# Shaping a minibinder against chorismate-pyruvate lyase

Our starting design is a helical minibinder of 63 residues, and its target is chorismate-pyruvate lyase from Pseudomonas.

Target sequence: MNQASFTLWQAIEQLAQQAPLTKAKIEQTLGSPLQLDKQDEHRARWVGGDVALLDNVRIAQIGFTVLSKEQASGQGTVGLFLSGACIGREELQARYGELQLVSAPRGRSLHESSVWESTRPWGQLRFAFKQNNPECLHSVSLVTAAPALPDEI

Starting binder: MWEDFSEEQKKKITEAFDRVEEKYGPVFVTFDQVVRFFKRNPEFFNESPEKVEEAIRDFIDRQ

Here is the predicted structure of the unmutated complex.
Amino acid sequence: MNQASFTLWQAIEQLAQQAPLTKAKIEQTLGSPLQLDKQDEHRARWVGGDVALLDNVRIAQIGFTVLSKEQASGQGTVGLFLSGACIGREELQARYGELQLVSAPRGRSLHESSVWESTRPWGQLRFAFKQNNPECLHSVSLVTAAPALPDEI
Amino acid sequence: MWEDFSEEQKKKITEAFDRVEEKYGPVFVTFDQVVRFFKRNPEFFNESPEKVEEAIRDFIDRQ
Repeated sequence: MNQASFTLWQAIEQLAQQAPLTKAKIEQTLGSPLQLDKQDEHRARWVGGDVALLDNVRIAQIGFTVLSKEQASGQGTVGLFLSGACIGREELQARYGELQLVSAPRGRSLHESSVWESTRPWGQLRFAFKQNNPECLHSVSLVTAAPALPDEI
Repeated sequence: MWEDFSEEQKKKITEAFDRVEEKYGPVFVTFDQVVRFFKRNPEFFNESPEKVEEAIRDFIDRQ
């Protein structure tokens, strides 16, 4: 069992301090190996976890995606998919200040999410709440040097 | 457009989204990406859930 000696908040801070992120920095910071999941001419994706944190929070999965043109710089998006203790939006606002809603569910699936964002000097910190469990944080992402959350179509 | 799909097709799109989103999460996959996949690849309405999931994953990785 991977048991970290840090909280989710410490993990976020440590990852942010390591920007620009690489596979190796994420592995060292979170104490979890990352395995290549998929690679093509446009991007590489790595997955890792499971990591137990302090305060009864667990990172069930780590996702790391790097665009091919940014791979040498180590810039990309890391996502932390959570389980365990329920973290509410109010606690996030207390820690990070006012959050901006940047994506909203449109009633087509209970697995759609509201995505709330805090702009940081290093990029964007995003918090997702799925409609099937809307009161508890589902995932956190650090978006470094990448474009803002895409407007798909 | 989402509105142009039949109710049976909408159900399949939703189920496909739910399966893929569970693995990738909301930062890496959105509902509209899955709608676009089926718009461009309508033959997948007749494929197994496992083939659909794999094809959606490849499609998203190319976006």

The binder lies across a face of strands and loops. Its W2, F17, D18, F31 and D32 gather around the target loop running from R106 to E112, while its E21 pairs with target K130. A binder loop carrying P26, V27 and F28 rests on the strands, and helix 4 reaches target K38 and R43.

All structures and binding changes here come from computational prediction, not lab measurement. Each mutant is built on and compared with the best design so far, called the reference.

## 1. V27->E

Binder V27 rests against S141 on a target strand. The predicted binding verdict for V27->E: worsened. The model finds no convincing pose, so there are no contacts to explain why a glutamate fares poorly in this background.

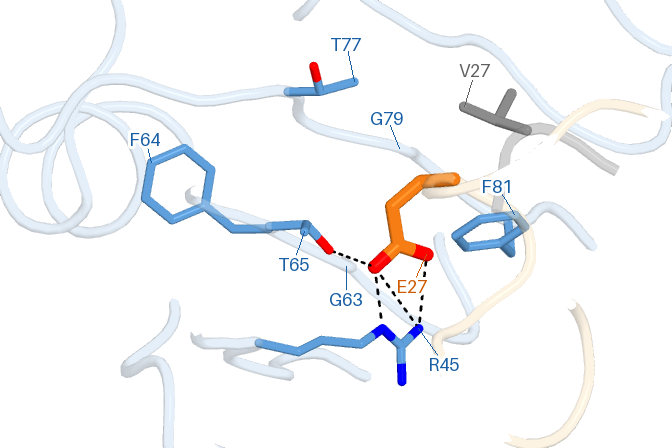
V27->E near target T65, T77 and F81, with the old side chain gray, the new one orange and target residues blue. Each close-up shows one of several predicted models, with close polar atoms joined by dashes; the text follows the consensus of the predictions, so the two can differ.

## 2. T14->H

T14, in binder helix 1, only grazes target R108 and S109. Variant T14->H is annotated as affinity-lowering in the prediction. Its placement becomes uncertain, perhaps because the larger ring crowds the target loop.

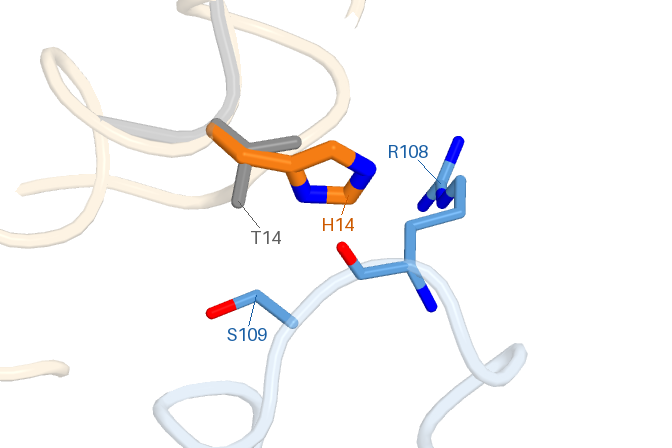
T14->H beside target R108 and S109, with the mutant overlaid on the earlier pose.

## 3. F17->Q

Binder F17 lays its ring against target S109, H111 and E112. The short version for F17->Q: likely worse binding. No reliable pose emerges, which suggests that a flexible amide cannot replace the broad aromatic surface.

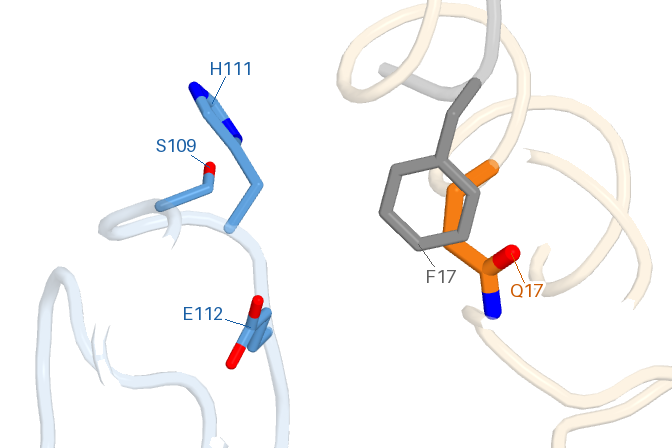
F17->Q with target S109, H111 and E112.

## 4. D32->Y

D32, in binder helix 2, forms salt bridges with target R106 and R108. When it becomes tyrosine, what follows for predicted binding is impairment. The complex is no longer modelled with confidence, plausibly because the arginines lose a negative partner.

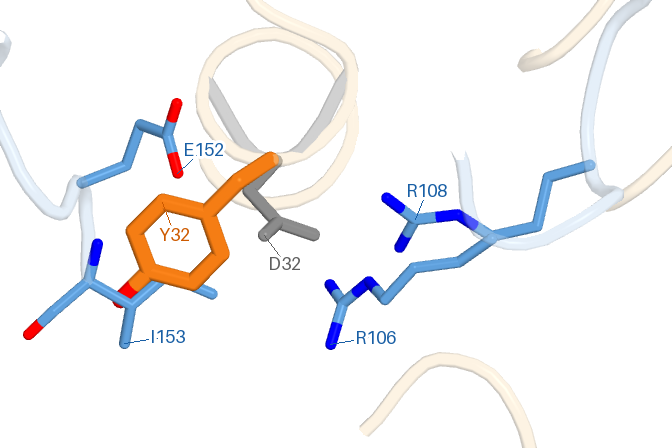
D32->Y near target R106 and R108, with the mutant overlaid on the earlier pose.

## 5. G25->L

Binder loop residue G25 just brushes target F81. Applied to the reference, G25->L is predicted to favor binding, and the mutant becomes the new reference.

Leucine lightly touches target Q61 and F81, and the pose shifts. Binder D61 gains a salt bridge to target R45, though binder R62 approaches the like-charged target R43. The benefit may come as much from repositioning as from the added hydrophobic surface.

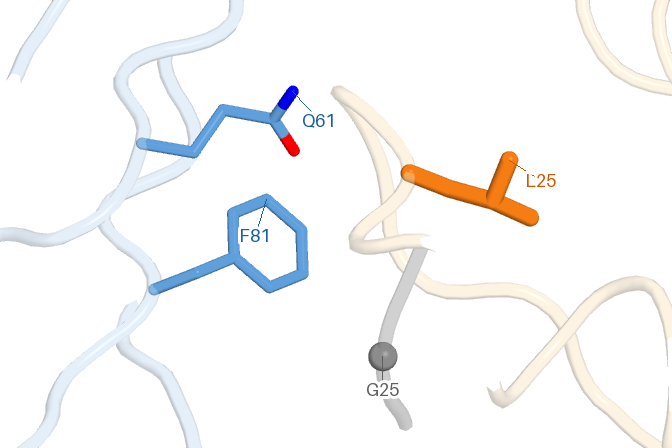
G25->L beside target Q61 and F81, with the old binder overlaid on the new pose.

## 6. E21->A

E21, in binder helix 1, leans on target H111 and makes a salt bridge with K130. For E21->A, the computed call on binding is strongly favorable, and we carry it forward.

Alanine hydrogen-bonds to target K130 through its backbone. The old salt bridge is gone, as is the one between binder D32 and target R108. A small side chain probably lets the helix settle against the target, and that fit seems to outweigh the charge pairs.

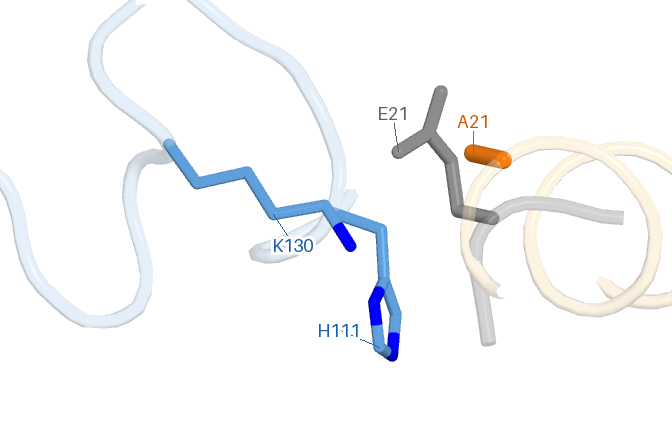
E21->A with target H111 and K130.

## 7. F17->K/P26->A

Binder F17 covers target S109, H111 and E112, while binder P26 now sits on target G63, T65, T77 and V78. The predicted verdict for this pair: binding greatly worsened.

No dependable pose remains. Losing the aromatic ring echoes mutant 3, but removing proline could also loosen the binder loop, and the two effects cannot be separated.

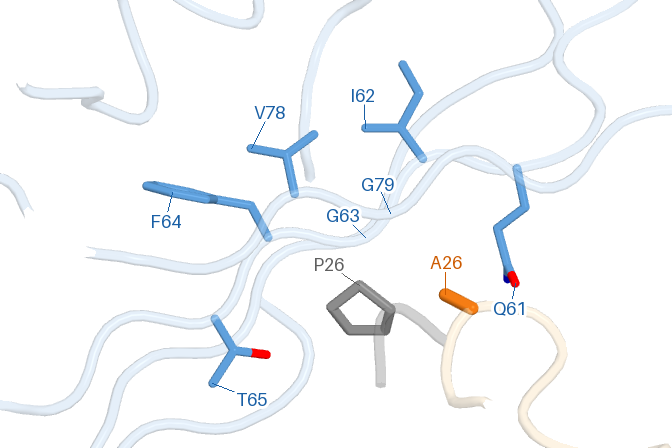
P26->A among target G63, T65 and V78, with the mutant overlaid on the earlier pose.

## 8. L25->I/P26->E/F28->Y

These binder loop residues all lie on target strands: L25 on Q61 and F81, P26 around T65 and T77, and F28 on V115, A128, S139 and S141. The variant is annotated as sharply lowering predicted affinity.

The model cannot place it confidently. New branching, a charge and a hydroxyl arrive together in a packed loop, and any of them might disturb the fit.

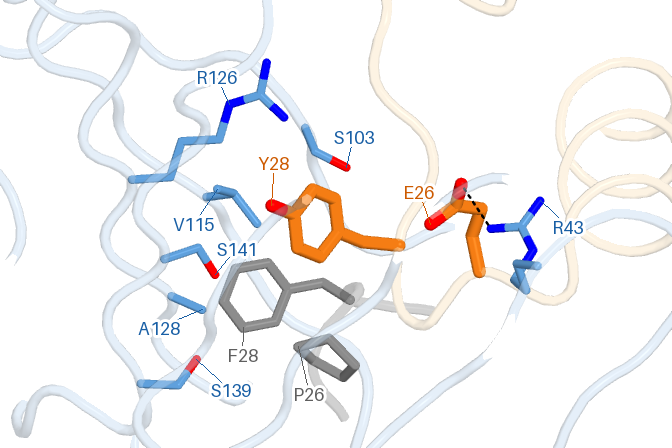
F28->Y and P26->E with target residues including V115, R126, A128 and S141.

## 9. F17->Y/V27->E/R57->Y

Binder F17 sits on target S109, H111 and E112, and binder V27 now only skims target T77. Binder R57 pairs with target D37 but lies near the positive R45. The short version: likely better binding, so this mutant takes over as the reference.

Y17 keeps the old ring's contacts, E27 forms a salt bridge with target R126 and a hydrogen bond with S141, and Y57 lies against target K38. As the pose shifts, the backbone of binder K23 bonds to target R45 and Q61, and binder Y24 meets R45. Binder W2 leaves target R108, and binder F28 leaves V115 and A128.

No single mutation can claim the gain. Still, V27->E lost ground in mutant 1, so its effect appears to depend on the surrounding residues and pose.

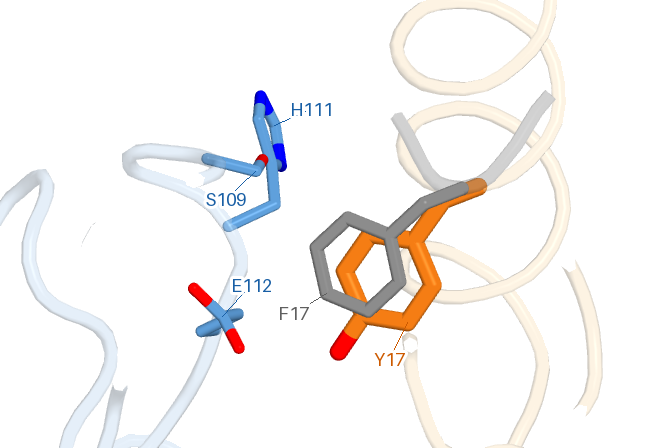
F17->Y against target S109, H111 and E112.

## 10. F31->L/E54->R

Binder F31 contacts target R108, S109 and E112, and binder E54 makes a salt bridge with target K38. With both changed, the expected result is impaired binding.

L31 no longer reaches target S109, and R54 puts a positive charge beside K38. Either could outweigh the new packing of binder W2 and D32 on the target's loop arginines.

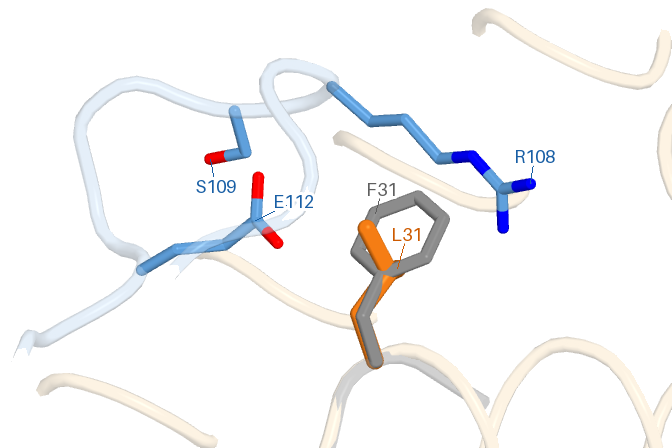
F31->L with target R108, S109 and E112.

## 11. E22->R/F31->L

Binder E22 hydrogen-bonds to target H111 and pairs with K130, while binder F31 lies on target R108, S109 and E112. Applied to the reference, these mutations disfavor binding in the model.

R22 still touches target H111 but loses the polar bonds. L31 again misses S109, and binder D32 loses its bridge to target R108. Leucine is a suspect in both pairs, but each also reverses a charge next to a target lysine.

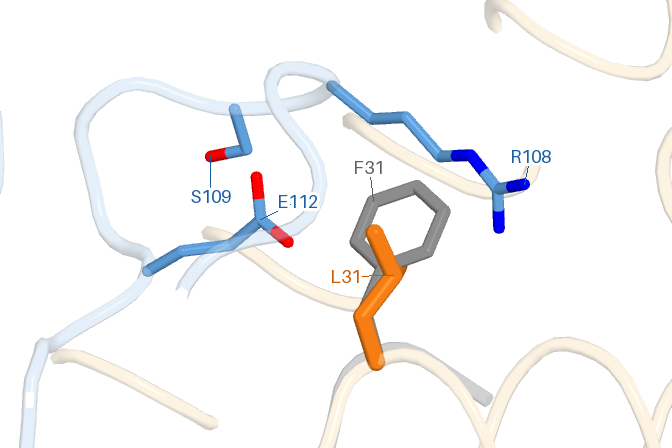
F31->L beside target R108, S109 and E112.

## 12. F31->Y/V35->L

In binder helix 2, F31 touches target R108, S109 and E112, whereas V35 has no consistent target contact. The predicted call on binding is favorable, and both mutations join the reference.

Y31 stays on target R108 and S109 but leaves E112, and L35 remains off the interface. Binder W2 returns to R108, while binder D32 loses its bridge to it. An aromatic ring may suit the arginine's flat end, but these contacts do not clearly explain the gain.

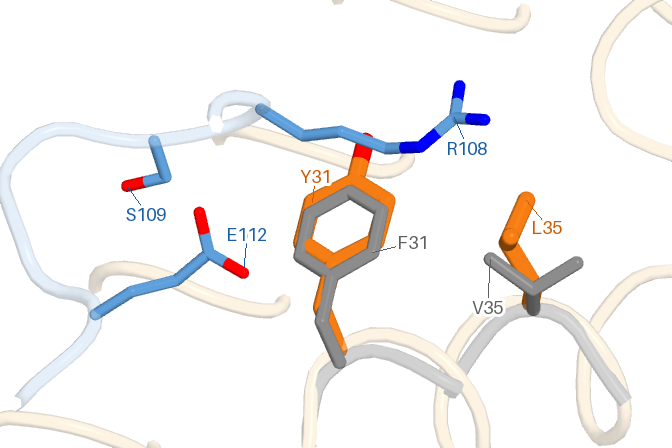
F31->Y and V35->L near target R108, S109 and E112.

## 13. A21->E/Y24->F/D61->Y

Binder A21 bonds to target K130 through its backbone, and binder Y24 rests on target R45. Binder D61 touches target H42 and pairs with R43, close to the like-charged D40. The modelled verdict: binding much worsened.

The pose shifts. E21 regains its bridge to target K130, but binder E22 loses its own, along with its hydrogen bond to H111. F24 merely grazes target Q61, and Y61 lies on target H42, R43 and L67 without a salt bridge. This agrees with mutant 6, although position 21 is not isolated here.

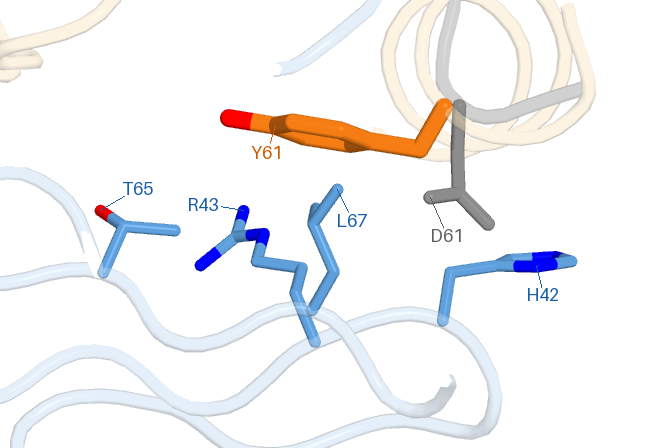
D61->Y near target H42, R43 and L67, with the old binder overlaid on the new pose.

## 14. Y17->F/L25->G/Y57->R

Binder Y17 lies on target S109, H111 and E112, L25 on target G79, F81 and S141, and Y57 on target K38. Restoring the starting residues is annotated as strongly affinity-lowering in the prediction.

F17 keeps the same partners, but G25 hardly reaches target F81, and R57 sits near the positive K38 and R43. Binder A21 and K23 lose their backbone hydrogen bonds to the target. Lost packing and charge repulsion are plausible causes, though neither is tested alone.

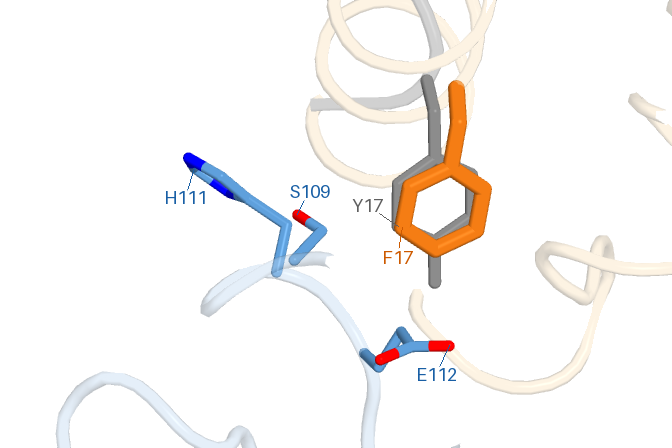
Y17->F with target S109, H111 and E112.

## 15. D18->S

Binder D18 hydrogen-bonds to target S109 and leans on H111. The short version for D18->S: likely far worse binding.

Serine still touches H111 but misses the hydrogen bond. Binder A21 also loses its bond to target K130, and binder E22 its packing on H111. Aspartate's reach probably helps hold this stretch of helix in place.

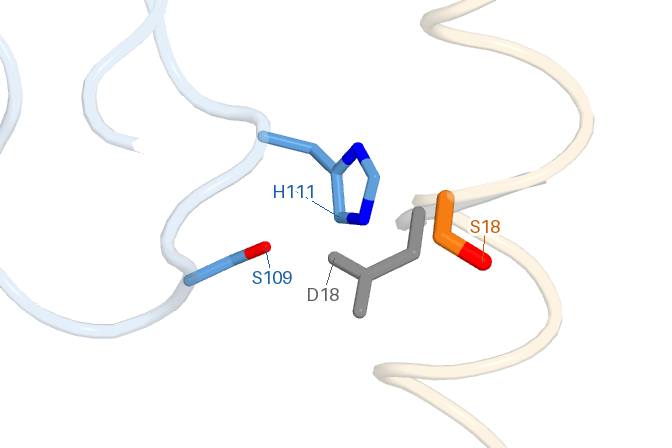
D18->S beside target S109 and H111.

## 16. Y17->E

Binder Y17 spans target S109, H111 and E112. Changing it to glutamate brings a large predicted impairment of binding.

The pose becomes unreliable. Repulsion from target E112 may contribute, but glutamine and lysine mutants also lost their poses, so the missing ring is the simpler explanation.

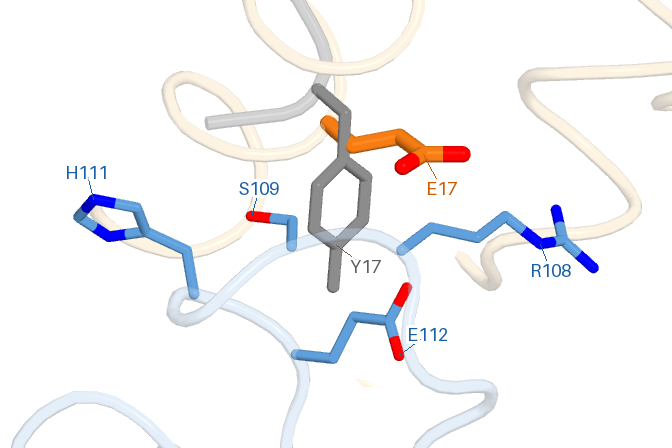
Y17->E near target R108, S109, H111 and E112.

## 17. Y24->K

Binder Y24 packs against target R45. Applied to the reference, Y24->K is expected to disfavor binding heavily.

Lysine ends up near the positive target R43, while binder Y17 and E22 lose contacts at target H111 and K130. Trading ring packing for repulsion seems to unsettle even distant parts of the interface.

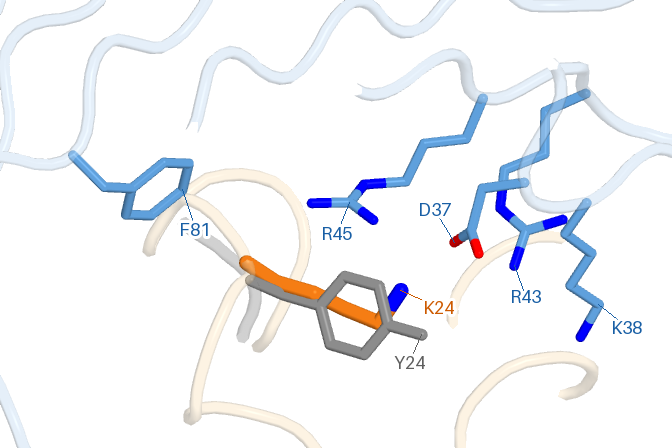
Y24->K among target K38, R43 and R45.

## 18. A21->L

Binder A21 offers a backbone hydrogen bond to target K130. For A21->L, the computed call on binding is strongly unfavorable.

Leucine makes only glancing contact with target H111, the backbone bond disappears, and binder E22 loses its hold on H111 and K130. Since both leucine and glutamate trail alanine, size is the likely problem.

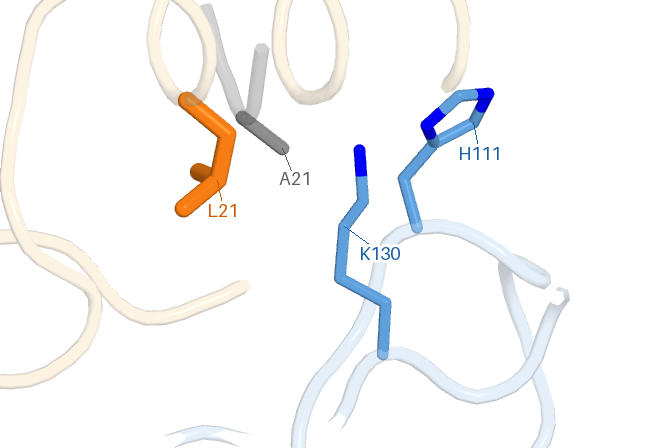
A21->L with target H111 and K130.

## What this target wants

The best design is mutant 12, which is predicted to bind far better than the start and has a confidently modelled interface. It carries F17->Y/E21->A/G25->L/V27->E/F31->Y/V35->L/R57->Y.

Final binder: MWEDFSEEQKKKITEAYDRVAEKYLPEFVTYDQVLRFFKRNPEFFNESPEKVEEAIYDFIDRQ

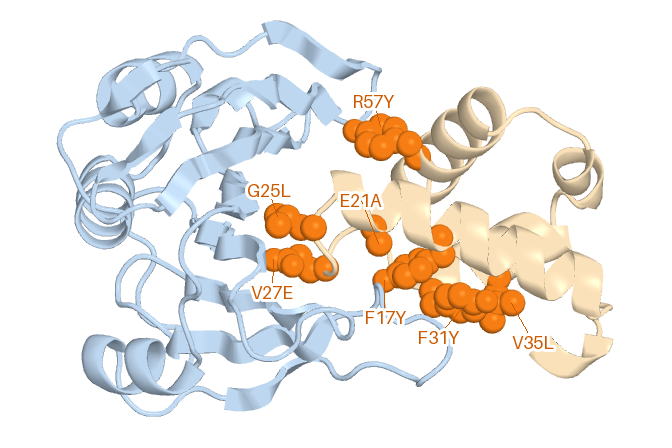
The final complex, with the target pale blue, the binder pale orange and side chains that differ from the start shown as orange spheres.

Around the target's S109, H111 and K130, the predictions favor an aromatic ring at binder position 17, aspartate at 18 and a small alanine at 21. Against the target's R106 and R108, they favor keeping binder D32. With less certainty, they also support glutamate at 22 and an aromatic at 31.

On the strands, the preferred binder has Y24 against target R45 and L25 against F81, and it retains P26. Binder E27 pairs with target R126, but is supported only in the later background. In helix 4, binder Y57 rests on target K38 and binder D61 pairs with target R43, though neither is tested alone.

The predictions argue against bulk at binder position 21, histidine at 14 and flexible polar side chains at 17. They also discourage positive charges near the target's K38, R43 and K130, and any salt bridge that comes at the cost of a close fit.